# Mutating a minibinder against a DUF4258 domain-containing protein

Our target was a DUF4258 domain-containing protein from unclassified Ignavibacteria.

Target sequence: MKPIRLSLHAQSYLIKRGFSFAEVESAIRNCEWHLTDQGRYDCRKNFTFEKMWNGVHYSTKQVRPIFVKEENEIVVITVYTYFF

Starting binder: DEMIRLLRSLSRDELRRVYVEYARYEYRKAGGSPNSNDPTLSDRQIENLVDLVAAGAPESTVIAAFNAYFDDEFLAFLRAFAAQ

Predicted structure:
């Protein structure tokens, strides 16, 4: 099982996009991977949210890391979050 | 200010369109797949932003919401959109 690392770019969005490393790891280890363009992968995981985000109440947060497989680690390039 | 004036000049359908187009642009710009039309916001987040402007929310509320979701290129994008 390869270790997962957030790039500095991905780390810079923790607060603005409202995800945690634990949520990113959970998505990568437990959800289906899909190949995107340029040899990058993504996956998506829904989490119960049930609170206010930027002034609006949402029941669900979806965390979507974009990542690459390297020889000795998985590197998360960026993370998107969606609120429903 | 200029962003608020431009947003208030658009119909609900135009607001939705500019937000979706910018969210797709932001995905591609931020290192998403170059062939993807995936937006950086959910449909529900988009509709909440449309409703905010269409309901005539106070300027400070609109500015805060837009700073939370979009980067500093949005105004230039909006100008180009509104000029069509």
């Amino acid at each position: 099982m390869k270790p997962i690392r957030l790039s500095l770019h991905a780390q810079s969005y923790l607060i603005k996009r409202g995800f945690s490393f634990a949520e990113v790891e959970s998505a990568i280890r437990n959800c289906e991977w899909h190949l995107t363009d340029q040899g990058r992968y993504d996956c998506r995981k829904n989490f119960t949210f049930e609170k206010m985000w930027n002034g609006v109440h949402y029941s669900t947060k979806q965390v979507r890391p974009i990542f690459v497989k390297e020889e000795n680690e998985i590197v998360v390039i960026t993370v998107y979050t969606y609120f429903f | 200010d200029e962003m608020i004036r431009l947003l208030r000049s658009l119909s609900r359908d135009e607001l939705r369109r500019v937000y979706v187009e910018y969210a797709r642009y932001e995905y591609r710009k931020a290192g998403g797949s170059p062939n993807s039309n995936d937006p950086t916001l959910s449909d529900r987040q988009i509709e909440n932003l449309v409703d905010l402007v269409a309901a005539g929310a106070p300027e400070s509320t609109v500015i805060a919401a837009f700073n939370a979701y979009f980067d500093d290129e949005f105004l230039a994008f909006l100008r180009a959109f509104a000029a069509q």

Every structure here was computed, and every verdict on binding is a prediction drawn from a modeled interface, not a measurement.

## G31N, R44I and Q45Y

We began with G to N at position 31, R to I at 44 and Q to Y at 45. This variant scored below the starting binder, our parent sequence, and had no reliable docked structure. In the parent, loop residue G31 hydrogen-bonded through its backbone to target R40. From helix 3, binder R44 bonded to the backbone of target H57 and F84, and Q45 to that of F83. Isoleucine cannot make such side-chain bonds, which may have mattered.

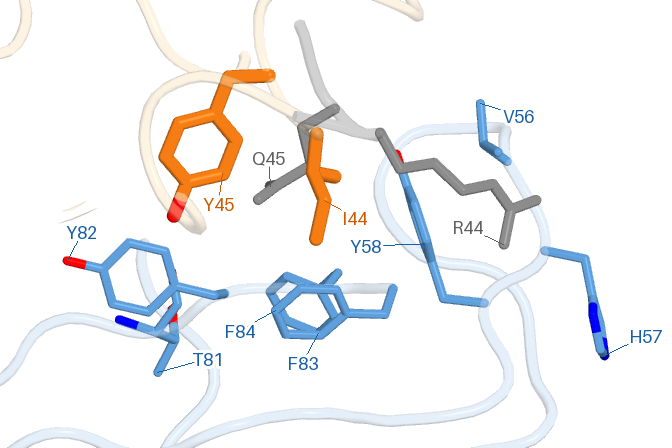
Q45Y and R44I overlaid on the parent's pose near target H57, Y58, F83 and F84, with old side chains gray, new ones orange and target residues blue. Throughout, dashed lines are the polar contacts of just the one model drawn; the description keeps to bonds found in a majority of the models.

## R44A and N48E

Next came R to A at position 44 and N to E at 48, a pair predicted to be harmful. Both sat in helix 3, where the arginine had lain against target Y58 and F84, while N48 touched target V56 and hydrogen-bonded to Y58. The model could not place this variant with confidence, perhaps because alanine was too short to cover those rings.

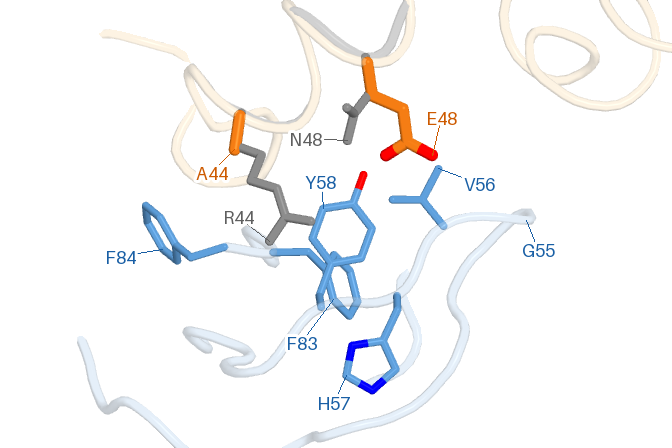
R44A and N48E overlaid on the parent's pose near target V56, H57, Y58 and F84.

## Y27F, R44L and F70A

Combining Y to F at position 27, R to L at 44 and F to A at 70 scored below the parent. Y27, in helix 2, had rested on target R64 and Y80 and hydrogen-bonded to both, whereas loop residue F70 only grazed target K16. Phenylalanine dropped the hydroxyl, and leucine the arginine's polar tip. With the docking uncertain, we could not apportion the damage.

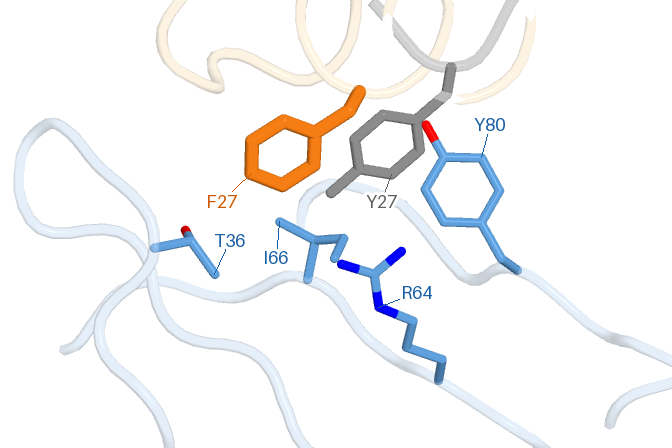
Y27F beside target T36, R64, I66 and Y80.

## S42A and Q45E

S to A at position 42, with Q to E at 45, was predicted to be harmful. Loop residue S42 and nearby Q45 had both hydrogen-bonded to the backbone of target F83. Alanine has no hydroxyl and charged glutamate cannot donate a hydrogen bond, so both links were plausibly lost, though no trustworthy pose emerged to show it.

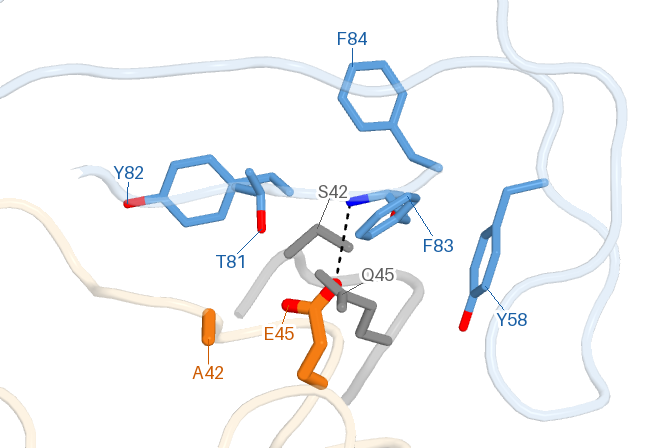
Q45E and S42A beside target Y58, Y82, F83 and F84.

## L41D and Q45M

With L to D at position 41 and Q to M at 45, the variant scored below the parent. Loop residue L41 had only brushed target Y82, but Q45 had nestled against target Y58 and F83. Methionine offers similar bulk without the amide, and aspartate added charge near aromatic rings. Either might explain why no convincing complex was found.

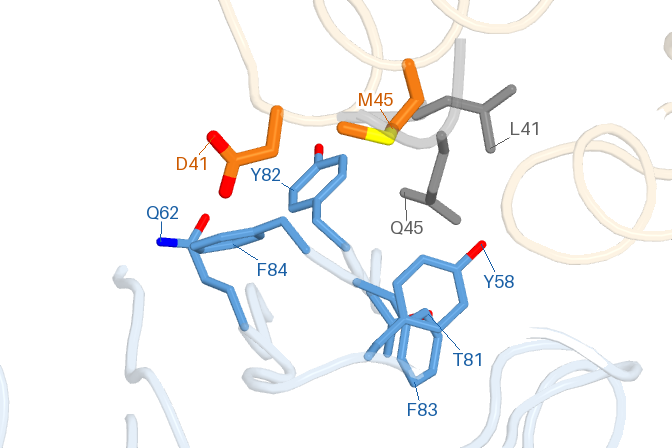
Q45M and L41D beside target Y58, Y82 and F83.

## G31N, S42M and Y69F

G to N at position 31, S to M at 42 and Y to F at 69 were together predicted to be harmful. Again the binder's placement was unresolved. Asparagine may have constrained the glycine turn by target R40, and methionine could not supply serine's bond to target F83. In helix 4, Y69 had leaned on target N54, and its replacement kept the ring.

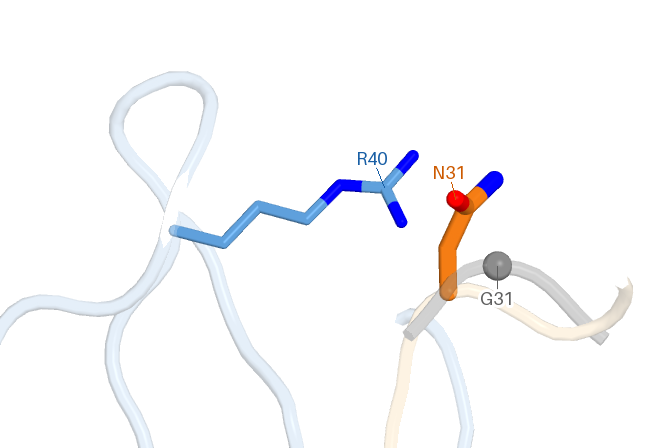
G31N overlaid on the parent's pose beside target R40.

## Y27L, T40E and L41D

We then tried Y to L at position 27, T to E at 40 and L to D at 41, which scored below the parent. Leucine shortened the side chain facing target R64 and Y80. In the loop, T40 had touched target Y80 and L41 lay near Y82. Two adjacent acids may have suited those rings poorly, but there was no dependable structure to check.

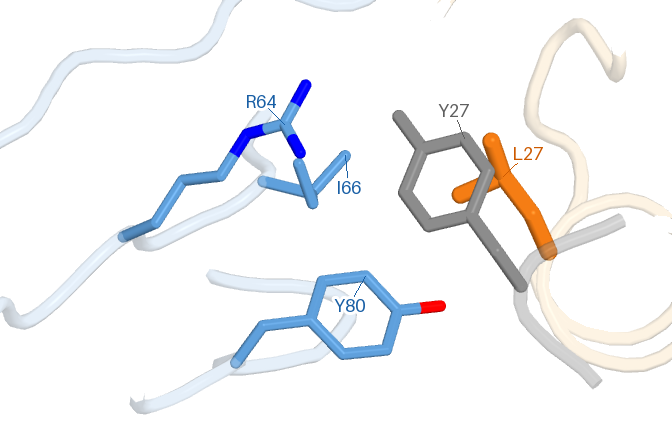
Y27L overlaid on the parent's pose near target R64, I66 and Y80.

## S33G and Q45E

The prediction for S to G at position 33 with Q to E at 45 was harmful. Loop residue S33 had rested against target D37, and glycine removed that side chain. Glutamate again replaced the amide that bonded to target F83, a plausible cause shared with the earlier Q45E variant. Neither docked convincingly.

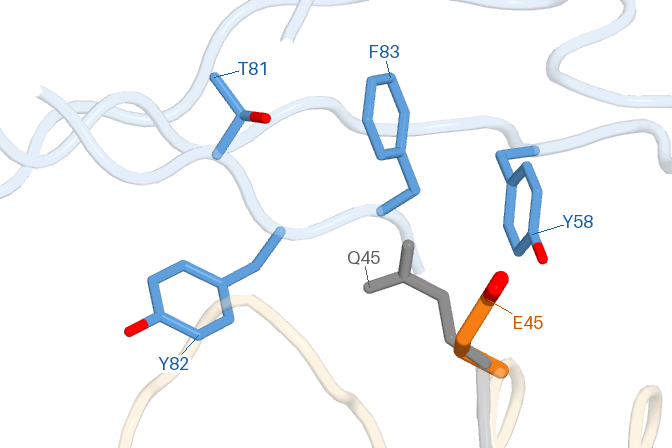
Q45E overlaid on the parent's pose near target Y58, Y82 and F83.

## D38W and S42I

D to W at position 38, plus S to I at 42, scored below the parent and left the binding mode uncertain. Binder D38, in the loop, had formed salt bridges with the target's R44 and R64. Tryptophan could not pair with those charges, nor could isoleucine's side chain bond to target F83, so two polar anchors probably went at once.

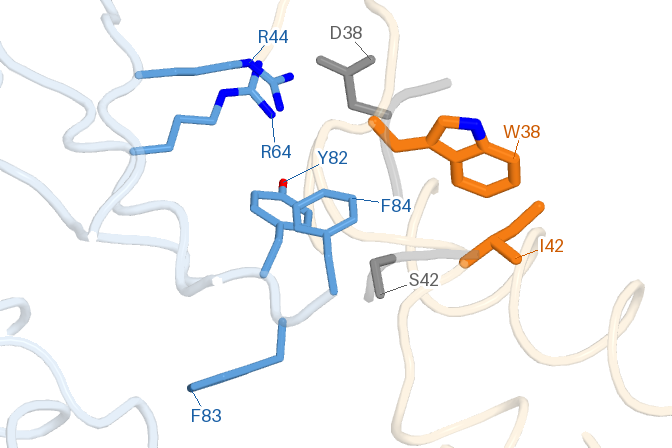
D38W and S42I overlaid on the parent's pose near target R44, R64, F83 and F84.

## G32K, S33Y and P34A

Three neighboring mutations, G to K at position 32, S to Y at 33 and P to A at 34, were predicted to be harmful. G32 had scarcely reached target Y80, while S33 and P34 sat against target D37. Replacing a glycine and a proline may have reshaped this loop, although the model offered no firm pose.

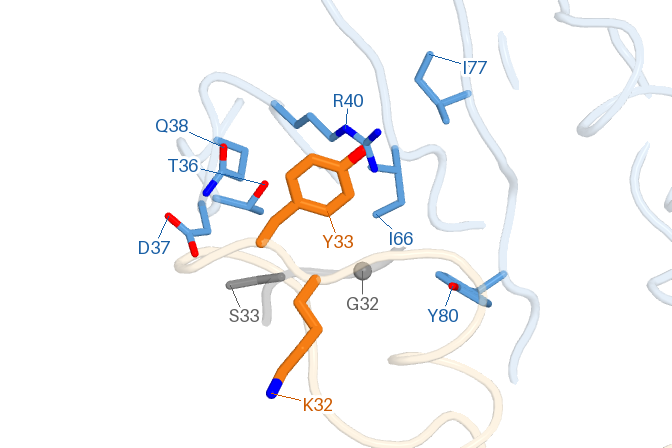
S33Y and G32K overlaid on the parent's pose near target T36, D37, R40 and Y80.

## Y27L and N67D

Y to L at position 27, now with N to D at 67, scored above the parent. Leucine gave up tyrosine's hydrogen bonds but still packed against target R64 and Y80, suggesting that nonpolar contact could suffice there. D67, in helix 4, only skimmed target Y13 and K16, though its charge may have complemented the lysine.

Elsewhere, binder G31 gained a backbone bond to target T36, Q45 met target Y82, and Y69 traded its contact with target N54 for a bond to W53. Neither mutation could take sole credit, and both entered the new parent sequence.

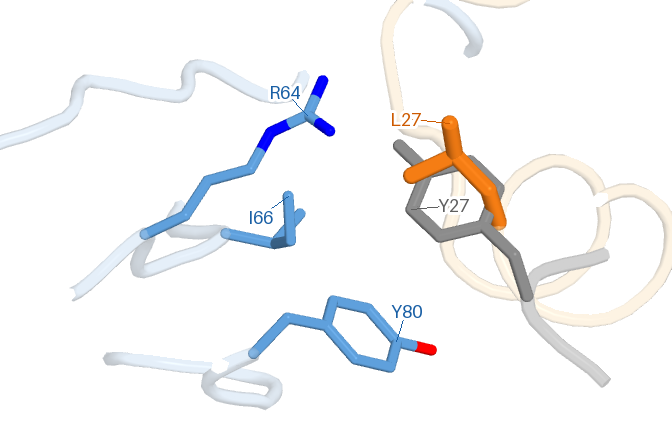
Y27L beside target R64, I66 and Y80.

## N48H, V62I and Y69E

On that parent, N to H at position 48, V to I at 62 and Y to E at 69 were predicted to be helpful. H48 stayed against target V56 and bonded to the backbone of N54 instead of to Y58. E69 kept the bond to target W53 and added one to N54, so polar partners seemed to suit this patch. Position 62, in helix 4, made no lasting target contact either way.

Backbone bonds also appeared from binder R28 to target Q38, and from D67 and F70 to target K16. Meanwhile binder P39, T40 and R44 lost links to target Y82, Y80 and F84, respectively. We carried all three mutations forward.

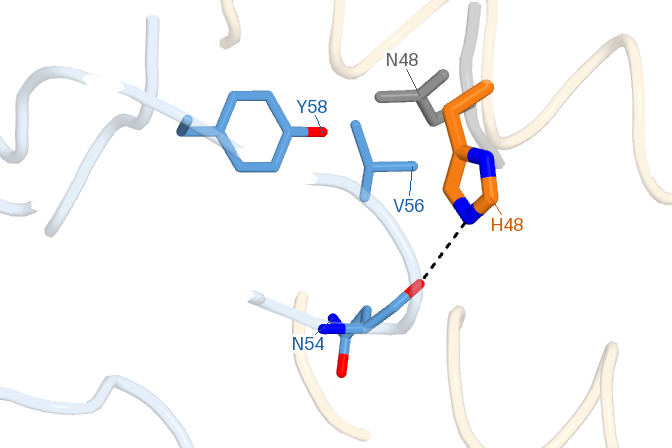
N48H beside target N54, V56 and Y58.

## T40S and F66V

T to S at position 40 with F to V at 66 scored above that parent. Where threonine had only grazed target Y82, the smaller serine settled against Y80, and binder P39 regained its backbone bond to Y82. Perhaps the loop fitted more closely. Position 66, in helix 4, had no persistent target contact before or after.

Packing was also lost between binder L27, Q45 and D71 and target R64, Y82 and Y13, respectively, so the contacts explained the gain only partly. This variant became the parent sequence.

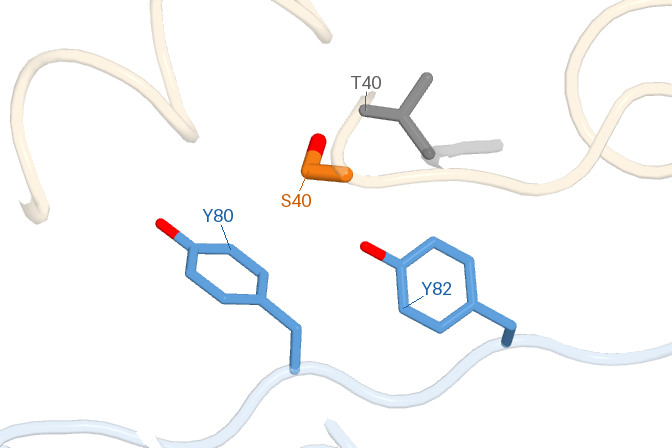
T40S beside target Y80 and Y82, with the old binder overlaid on the new pose.

## S33G and P39A

S to G at position 33 and P to A at 39 were predicted to be harmless, scoring about level with the parent. Position 33 was by now marginal to the interface with either residue. A39 preserved the bond to target Y82, understandably for a backbone interaction, and binder L27 touched target R64 again. We kept the parent.

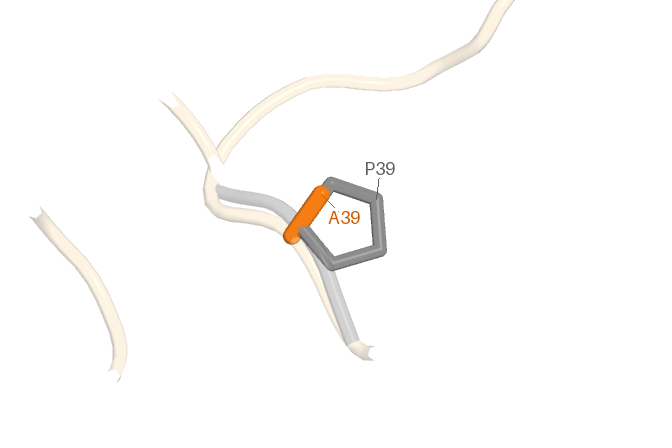
P39A, with no target residue close enough to be drawn.

## L27N and P34D

L to N at position 27, with P to D at 34, scored far below the parent. Asparagine bonded to target R64 but gave up leucine's packing on Y80. Proline had lightly touched target L35, T36 and D37, whereas aspartate pressed against D37, bringing like charges together. Repulsion and lost packing probably outweighed the new bond.

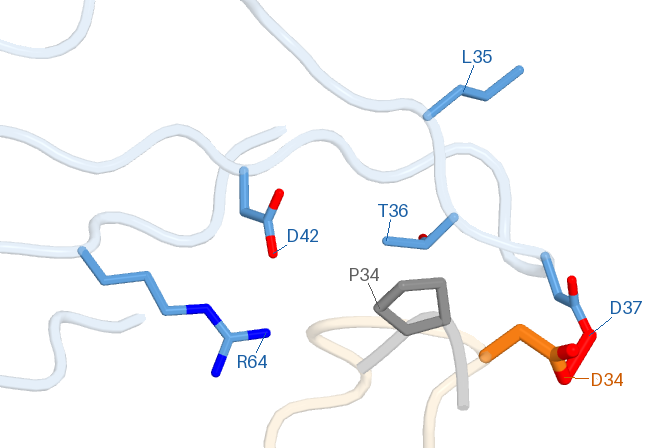
P34D beside target L35, T36, D37, D42 and R64.

## S42H and R44E

S to H at position 42 and R to E at 44 were predicted to be very harmful, with no credible docked structure. Both original residues had packed on target F84 and bonded to target backbone, serine at F83 and arginine at H57. Histidine may have been too bulky, and glutamate reversed the charge and removed a hydrogen-bond donor.

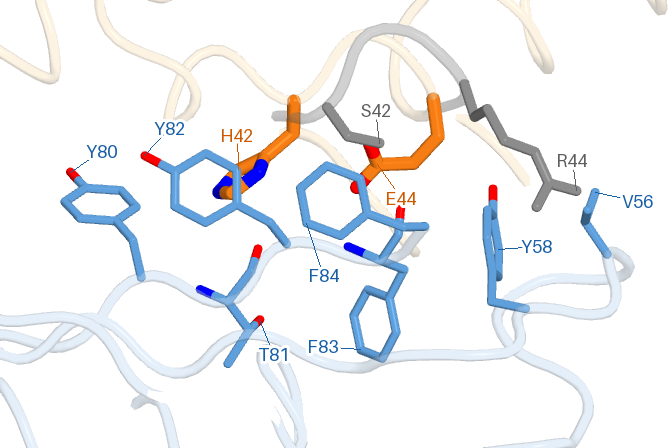
R44E and S42H overlaid on the parent's pose near target V56, Y58, F83 and F84.

## The resulting binder

The best design was the T40S and F66V variant, which also carried Y27L, N48H, V62I, N67D and Y69E. It scored far above the starting binder, with a confidently predicted interface.

Final sequence: DEMIRLLRSLSRDELRRVYVEYARYELRKAGGSPNSNDPSLSDRQIEHLVDLVAAGAPESTIIAAVDAEFDDEFLAFLRAFAAQ

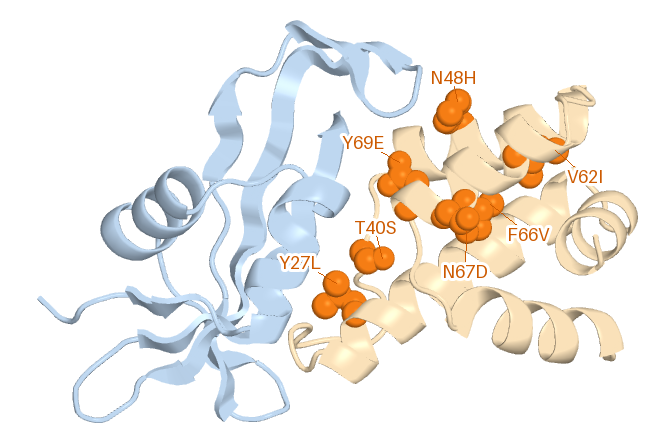
The whole final complex, with the target pale blue, the binder pale orange and side chains that differ from the start as orange spheres.

## What this target wants

The predictions favored keeping an acid at binder position 38 to pair with target R44 and R64. They also favored serine at 42, arginine at 44 and glutamine at 45, which bonded to the target's backbone at H57 and F83 while packing among Y58, F83 and F84. Every variant that altered one of these four scored lower, although each carried other mutations too.

Around target Y80, the preferred design placed nonpolar L27 and small S40, supported by binder E26 and A30. Backbone bonds ran from binder A30, G31 and P39 to target R40, T36 and Y82, with alanine tolerated at 39. Farther along, the predictions favored histidine at 48 against target V56 and glutamate at 69 bonding to target N54, while binder D67 and F70 held target K16 through their backbones.

They argued against an acid at binder 34 facing target D37, a small polar residue at 27, acids at 40 and 41, and bulk at 42. Because no mutation was tested alone, each of those preferences remained an inference.